The target site posed a problem of mixed chemistry: a largely helical surface on which aliphatic and aromatic side chains lay among hydroxyls, amides and a few charges. A binder had to cover the nonpolar groups without leaving buried polar ones short of partners. The target was a ShKT domain-containing protein from Trichostrongylus colubriformis, and the design was an 81-residue helical minibinder.

Target sequence: MLFYVLIAFIALNVFTREGVMAQTCQDMIPSLCSNSYRKYCNDDILGNNVRGLCPQTCDSCPKA

Starting binder sequence: SEKLEELIRKIKEIQEMIARKLENGDDVDAEEILEKLSELKELPEVVEIVKDIIKTYDEEKALIAIYIILYQLIAELEASN

Computed backbone of the complex, before any changes:
């Protein structure tokens, strides 16, 4: 039961909601960011998560 | 716990398979990732979600979505340990 709720929440965050939040202006997965992920910075499904993981690559760094 | 740490380690290995495929074009596909996740037995809900992802999206987008799910899952499991 606990894993079901956790997994459902994670899936919602990937598909319909806010993804990972960028904490700093740093790509968290640099090699993937510069490779396959850069194409998905504005993807309607994955874009929020890609921008959160790849803020430098996507030019989406947090501002004051 | 030792069992939770072992599960996290196995999930990280699967995630690394995805990363190598996306990065270098290794000969692994989303169906192989699904098979590896199914072997874990602790994650039947993840297996069902991954099946839907594979059915819905092309290979590259499916692998990226699966990677992100595993990224968040690992973070949550480590926080709960």
């Amino acid at each position: 039961m606990l894993f079901y709720v956790l997994i459902a929440f994670i899936a919602l965050n990937v598909f319909t909601r806010e993804g990972v939040m960028a904490q700093t202006c740093q790509d968290m997965i640099p090699s993937l960011c510069s490779n396959s992920y850069r194409k998905y910075c504005n993807d309607d499904i994955l874009g929020n998560n890609v921008r959160g993981l790849c803020p430098q690559t996507c030019d989406s760094c947090p501002k004051a | 716990s030792e069992k939770l740490e072992e599960l996290i380690r196995k999930i990280k290995e699967i995630q690394e398979m995805i990363a190598r495929k996306l990065e270098n074009g290794d000969d692994v596909d989303a169906e192989e990732i699904l098979e590896k996740l199914s072997e874990l037995k602790e994650l039947p809900e993840v297996v069902e979600i991954v099946k839907d992802i594979i059915k819905t999206y092309d290979e590259e987008k499916a692998l990226i979505a699966i990677y992100i799910i595993l990224y968040q899952l690992i973070a949550e499991l480590e926080a709960s340990n």

All structures and binding effects were computed, and none was measured. Each step placed one mutation in the incumbent, the best design up to that point, and compared the variant with it.

## Step 1: A19I

The A19I variant, altered in binder helix 1, ranked lower than the starting design. The alanine had only grazed target L32, and with isoleucine the complex could not be modelled reliably. A larger, β-branched side chain may have been hard to accommodate there, although no dependable structure was available to support this. Alanine was retained.

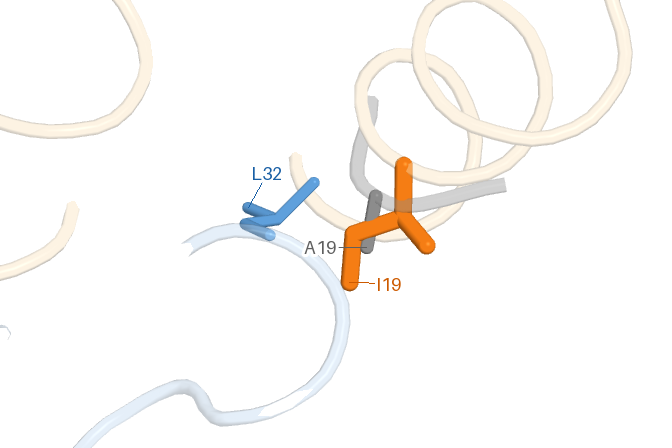
Binder mutation A19I beside target L32, with the old side chain in gray, the new one in orange and the target in blue. Only one of the repeated predictions is pictured each time, with dashes for its possible hydrogen bonds; a bond that most other predictions lack is treated as absent in the text.

## Step 2: A65F

In helix 4, A65F scored about level with the incumbent. Alanine had made marginal contact with target V14 and L46, whereas the phenyl ring lay against target F15, I45 and L46. Elsewhere, binder I49 lost its contact with target A11. The added nonpolar packing may have been offset by that shift, and the mutation was not carried forward.

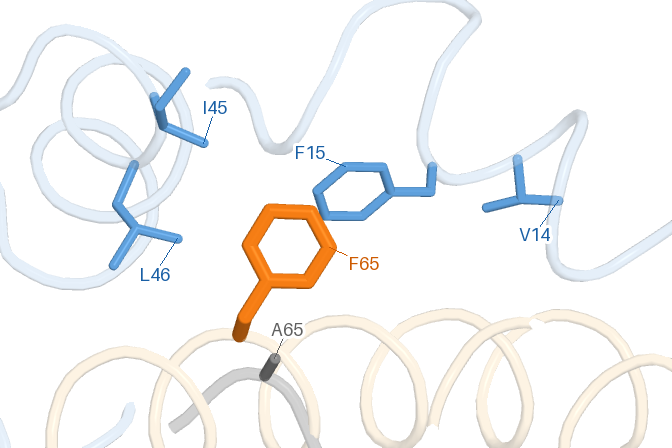
Binder mutation A65F with target V14, F15, I45 and L46.

## Step 3: I68V

Shortening a helix 4 side chain through I68V left the ranking essentially unchanged. Isoleucine had rested against target Y37 and N49, of which valine reached only N49. Binder Q72 lost its hydrogen bond to N49, and binder I49 and I69 lost packing, while binder K3, L7 and E42 met target F3, I7 and Y4, respectively. These changes may have cancelled out, and I68 stayed.

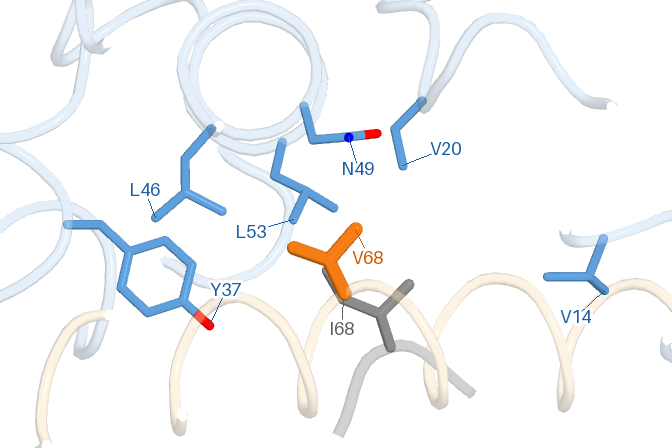
Binder mutation I68V among target residues including Y37, L46 and N49.

## Step 4: Y67H

Y67H, also in helix 4, came out ahead in the prediction. Tyrosine had packed against target I29 and L32. Histidine kept the L32 contact and formed a hydrogen bond to target Y37, while binder Y71 took up the contact with I29 and binder L22 reached target S36. The smaller ring probably suited this border between nonpolar and polar groups, since an imidazole can both pack and pair with a phenolic hydroxyl. This variant became the incumbent.

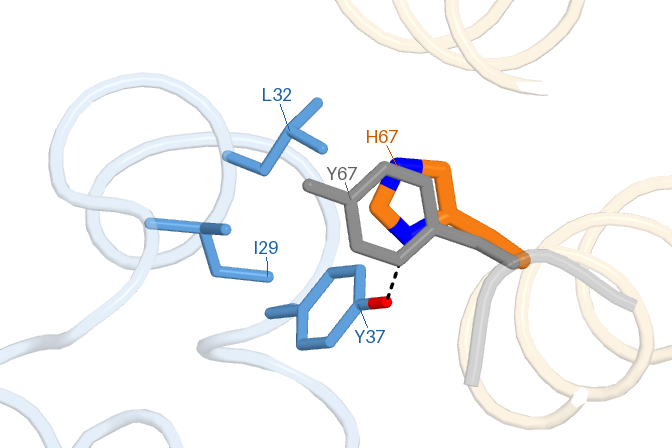
Binder mutation Y67H with target I29, L32 and Y37.

## Step 5: E76K

The charge reversal E76K, late in helix 4, produced no appreciable predicted change. Glutamate had lain against target L6, and lysine lay against target I10 instead. Binder L4, L7 and E42 gained contacts along the target's N-terminal helix, while binder E45, V46 and I53 lost theirs with target Y4, I7 and F15. Neither residue at position 76 formed a salt bridge, which may explain the indifference to charge. The incumbent stood.

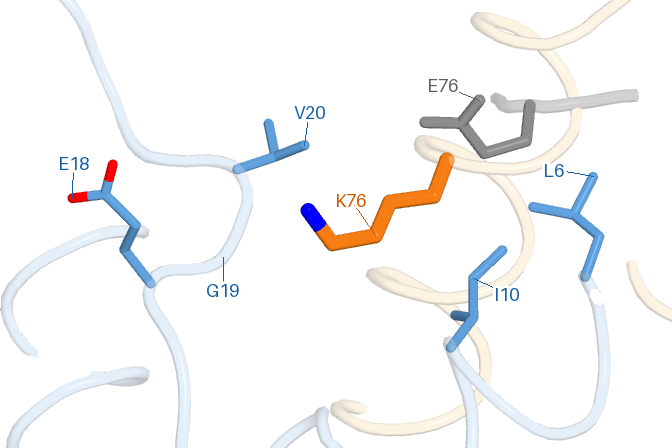
Binder mutation E76K near target L6, I10 and E18 to V20.

## Step 6: I64L

I64L exchanged one isomer for another in helix 4 and ranked alongside the incumbent. Leucine preserved the packing against target S36, Y37 and Y40, but not L46. Binder L22 gained a backbone hydrogen bond to S36 and binder H67 packed against Y37, whereas binder E60 and Q72 lost packing with target Y40 and V20. The site apparently tolerated different branching at equal volume. Leucine was not adopted.

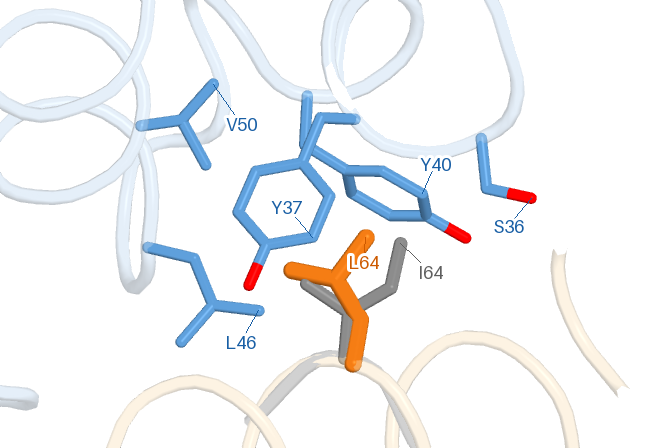
Binder mutation I64L with target S36, Y37, Y40, L46 and V50.

## Step 7: E76S

Predicted affinity held steady with E76S. Serine touched target L6 as glutamate had, and no other contacts changed. Together with the lysine variant, this suggested that neither the length nor the charge of this helix 4 side chain mattered much. Glutamate remained in place.

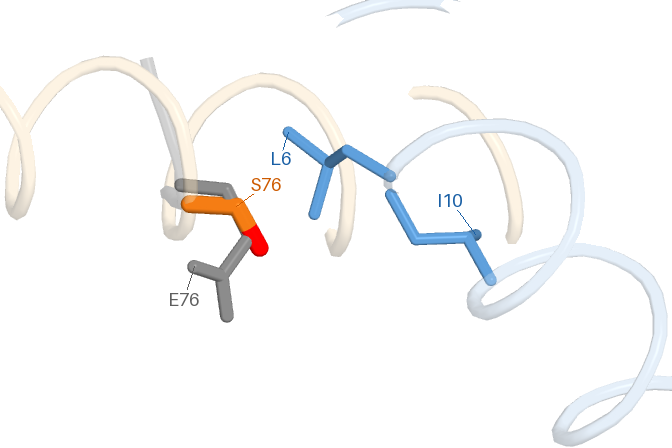
Binder mutation E76S beside target L6 and I10.

## Step 8: E23R

The helix 1 mutation E23R scored about the same as the incumbent. Glutamate had hydrogen-bonded to target S31, packed against L32 and made a backbone hydrogen bond to N35, whereas arginine only brushed these residues. Binder L22 and Q72 also lost packing with target L32 and V20. The contacts did not explain why these losses carried no evident cost, and E23 was kept.

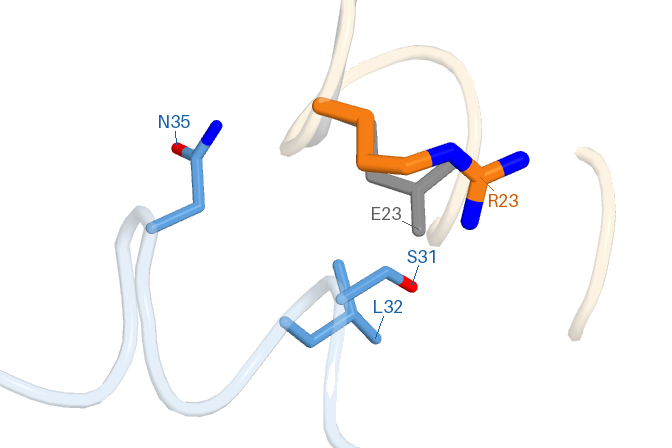
Binder mutation E23R with target S31, L32 and N35.

## Step 9: E45V

E45V, in helix 3, gave a large predicted gain. Glutamate had lain against target Y4 and I7, while valine sat farther along the same helix, on A8 and L12. Binder L4, L43 and I49 gained packing with target F3, I7 and L12, respectively. Binder V46 left target I7, and binder I53 and Y57 left target F15.

This target helix was strongly hydrophobic, so valine probably avoided the cost of desolvating a carboxylate against it. The accompanying rearrangement may also have contributed. E45V joined Y67H in the incumbent.

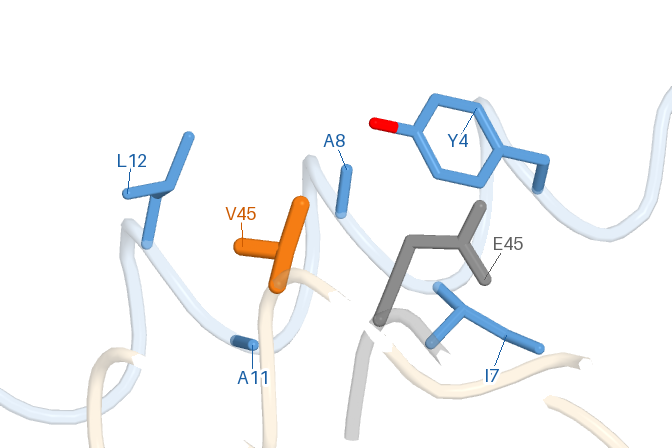
Binder mutation E45V with target Y4, I7, A8, A11 and L12.

## Step 10: Y71M

With Y71M in helix 4, the design scored far below the incumbent. Both side chains packed against target L53, but binder V45 and I49 lost target L12, and binder I68 lost target F15. New contacts from binder V46, I53 and Y57 evidently did not compensate. The broad, rigid ring may have supported the binder's seating in a way that flexible methionine could not. Tyrosine was retained.

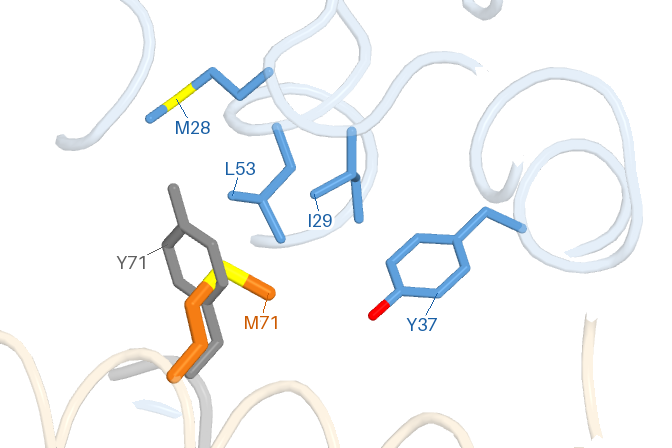
Binder mutation Y71M with target M28, I29, Y37 and L53.

## Step 11: Y57F

Y57F removed a hydroxyl from the loop before helix 4, and predicted affinity decreased sharply. Tyrosine had scarcely reached target I45, whereas phenylalanine packed against it. Binder I53 and A65 gained contacts with target F15 and L46, and binder I68 lost F15. These changes did not readily account for so large a loss. A role for the hydroxyl in supporting the loop or keeping it solvated remained conjecture, and Y57 stayed.

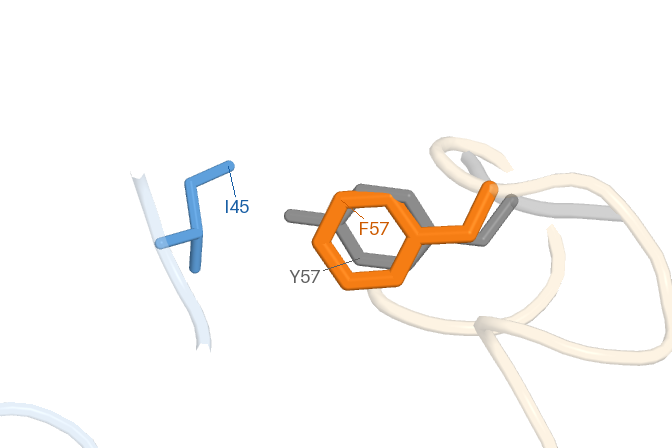
Binder mutation Y57F beside target I45.

## Step 12: I64Y

The I64Y variant ranked far lower than the incumbent. Isoleucine had fitted among target S36, Y37, Y40 and L46, and the tyrosine variant yielded no trustworthy binding arrangement. Because leucine had been tolerated at this helix 4 position, the likeliest inference was that the phenolic ring exceeded the available space. The mutation was discarded.

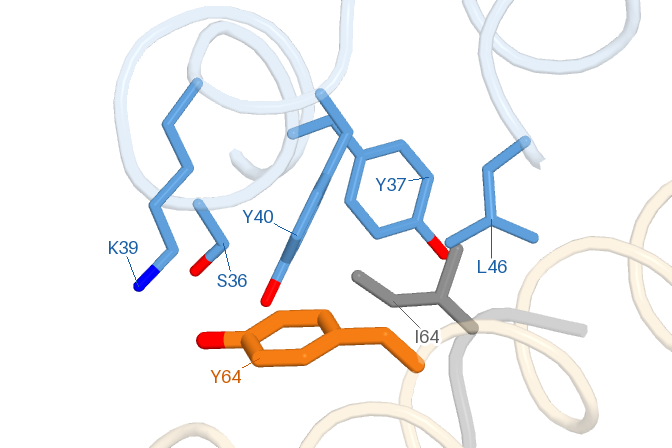
Binder mutation I64Y with target S36, Y37, K39, Y40 and L46.

## Step 13: I64V

At the same position, I64V scored above the incumbent. Valine kept contact with target S36, Y37 and Y40 but gave up L46, which binder A65 now touched. Binder E60 and H67 gained packing against target K39 and Y37. Removing a methylene while preserving a nonpolar, branched side chain may have let neighbouring parts of helix 4 settle closer, consistent with the neutral result for leucine and the large loss for tyrosine. I64V was carried forward with E45V and Y67H.

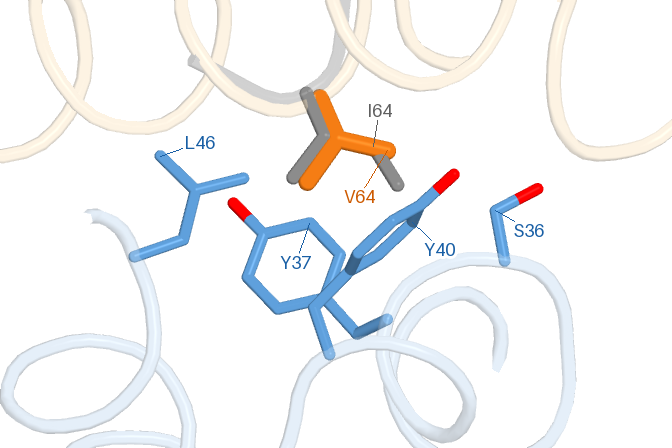
Binder mutation I64V with target S36, Y37, Y40 and L46.

## Step 14: K61H

K61H, early in helix 4, came out behind in the prediction. Histidine preserved the packing against target Y40 and L46, but a hydrogen bond replaced the salt bridge to target D43. As no other contacts changed, the loss probably reflected the weaker attraction of a mostly neutral imidazole to the carboxylate. Lysine was kept.

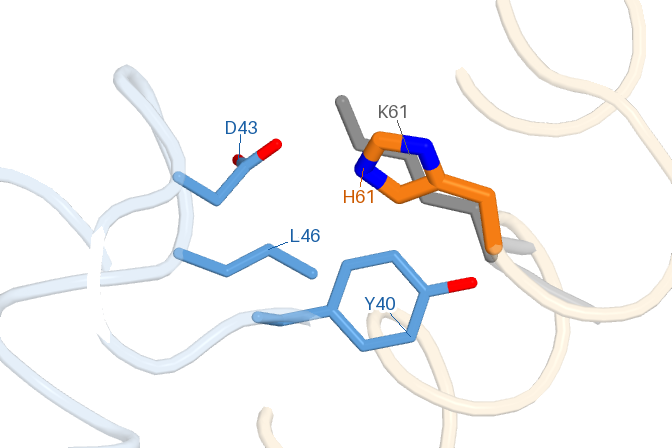
Binder mutation K61H with target Y40, D43 and L46.

## Step 15: Q72K

The helix 4 mutation Q72K brought a large predicted loss. Glutamine had packed against target loop residues V14, G19 and V20 and had hydrogen-bonded to both the V20 backbone and target N49. Lysine kept only the V14 contact and the bond to N49. Packing along the target's N-terminal helix also shifted, with binder V45 losing target A8.

An amide can both donate and accept hydrogen bonds, whereas an ammonium group only donates and is costly to bury. That difference plausibly made glutamine the better link between the target's loop and helix, and Q72 remained.

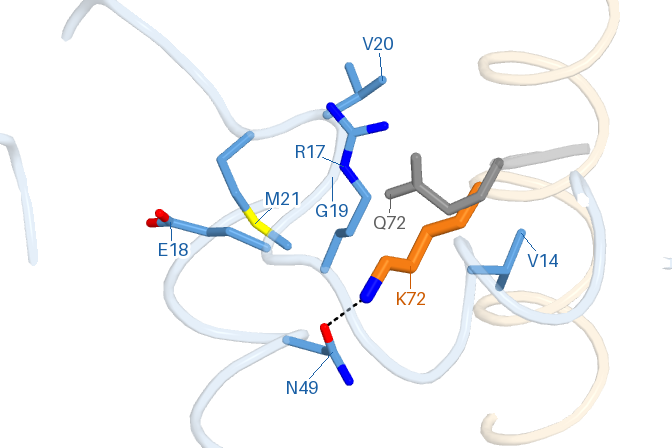
Binder mutation Q72K with target V14, R17 to M21 and N49.

## Step 16: L22Y

Predicted affinity decreased steeply with L22Y in helix 1. Tyrosine kept leucine's contacts with target L32 and S36 and added N35. Binder E60, V64 and H67 also gained packing, while binder E23 lost its contact with L32. The contacts alone did not explain the result, although fitting a bulkier, more polar side chain may have imposed strain or a desolvation cost. The incumbent was unchanged.

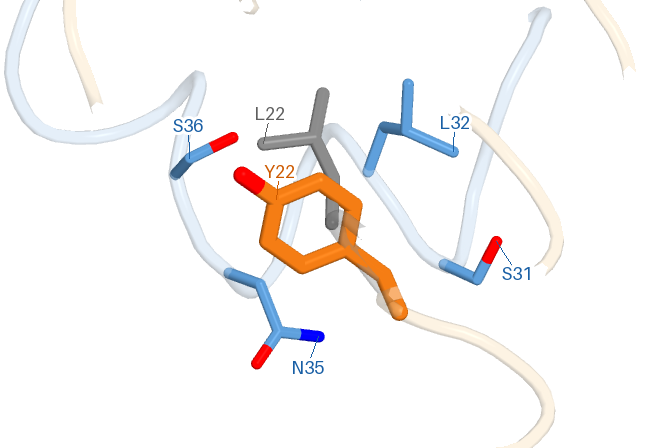
Binder mutation L22Y near target S31, L32, N35 and S36, with the old binder superimposed on the new pose.

## Step 17: V64K

V64K ranked far below the incumbent. Valine had nestled against target S36, Y37 and Y40, and with lysine the binder could not be placed on the target with confidence. A long, charged side chain was probably ill suited to a helix 4 position that had accepted only the aliphatic residues among those tried. Valine was retained.

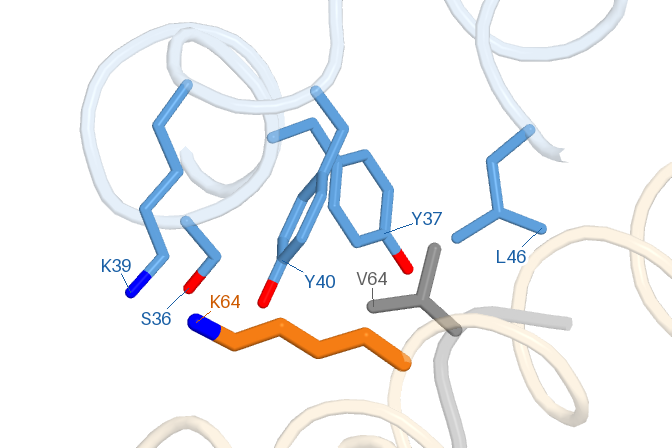
Binder mutation V64K with target S36, Y37, K39, Y40 and L46.

## Final design and target preferences

The best design overall carried E45V, I64V and Y67H. It ranked far higher than the starting design, and its interface was predicted with confidence.

Final binder sequence: SEKLEELIRKIKEIQEMIARKLENGDDVDAEEILEKLSELKELPVVVEIVKDIIKTYDEEKALVAIHIILYQLIAELEASN

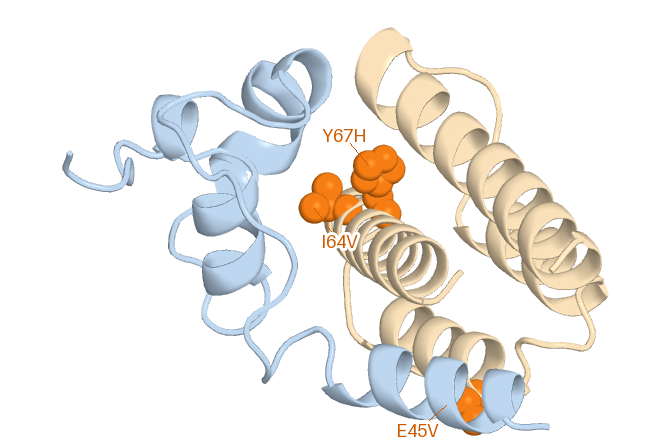
The final complex, with the target in pale blue, the binder in pale orange and side chains that differ from the start as orange spheres.

Against the target's N-terminal helix, the predictions favored a nonpolar surface. Valine was much preferred to glutamate at binder position 45, where it covered target A8 and L12, and binder L4, L43, I49, L73 and L77 extended the packing along that helix.

Binder helix 4 carried most of the remaining interface. The predictions favored a small aliphatic residue at 64 against target S36, Y37 and Y40, and a compact hydrogen-bonding ring at 67 beside target Y37. They also favored lysine at 61 opposite target D43, tyrosine at 71 over target I29 and L53, and a neutral amide at 72 linking the target's V20 backbone to N49. Elsewhere in the binder, alanine at 19, leucine at 22 and tyrosine at 57 each outranked the one alternative tried, for less certain reasons. Positions 23, 65, 68 and 76 tolerated the mutations tested without benefit.

The changes to avoid, according to the predictions, were added bulk at binder positions 19 and 22, a large aromatic or long charged residue at 64, and removal of the hydroxyl at 57, the positive charge at 61, the ring at 71 or the amide at 72.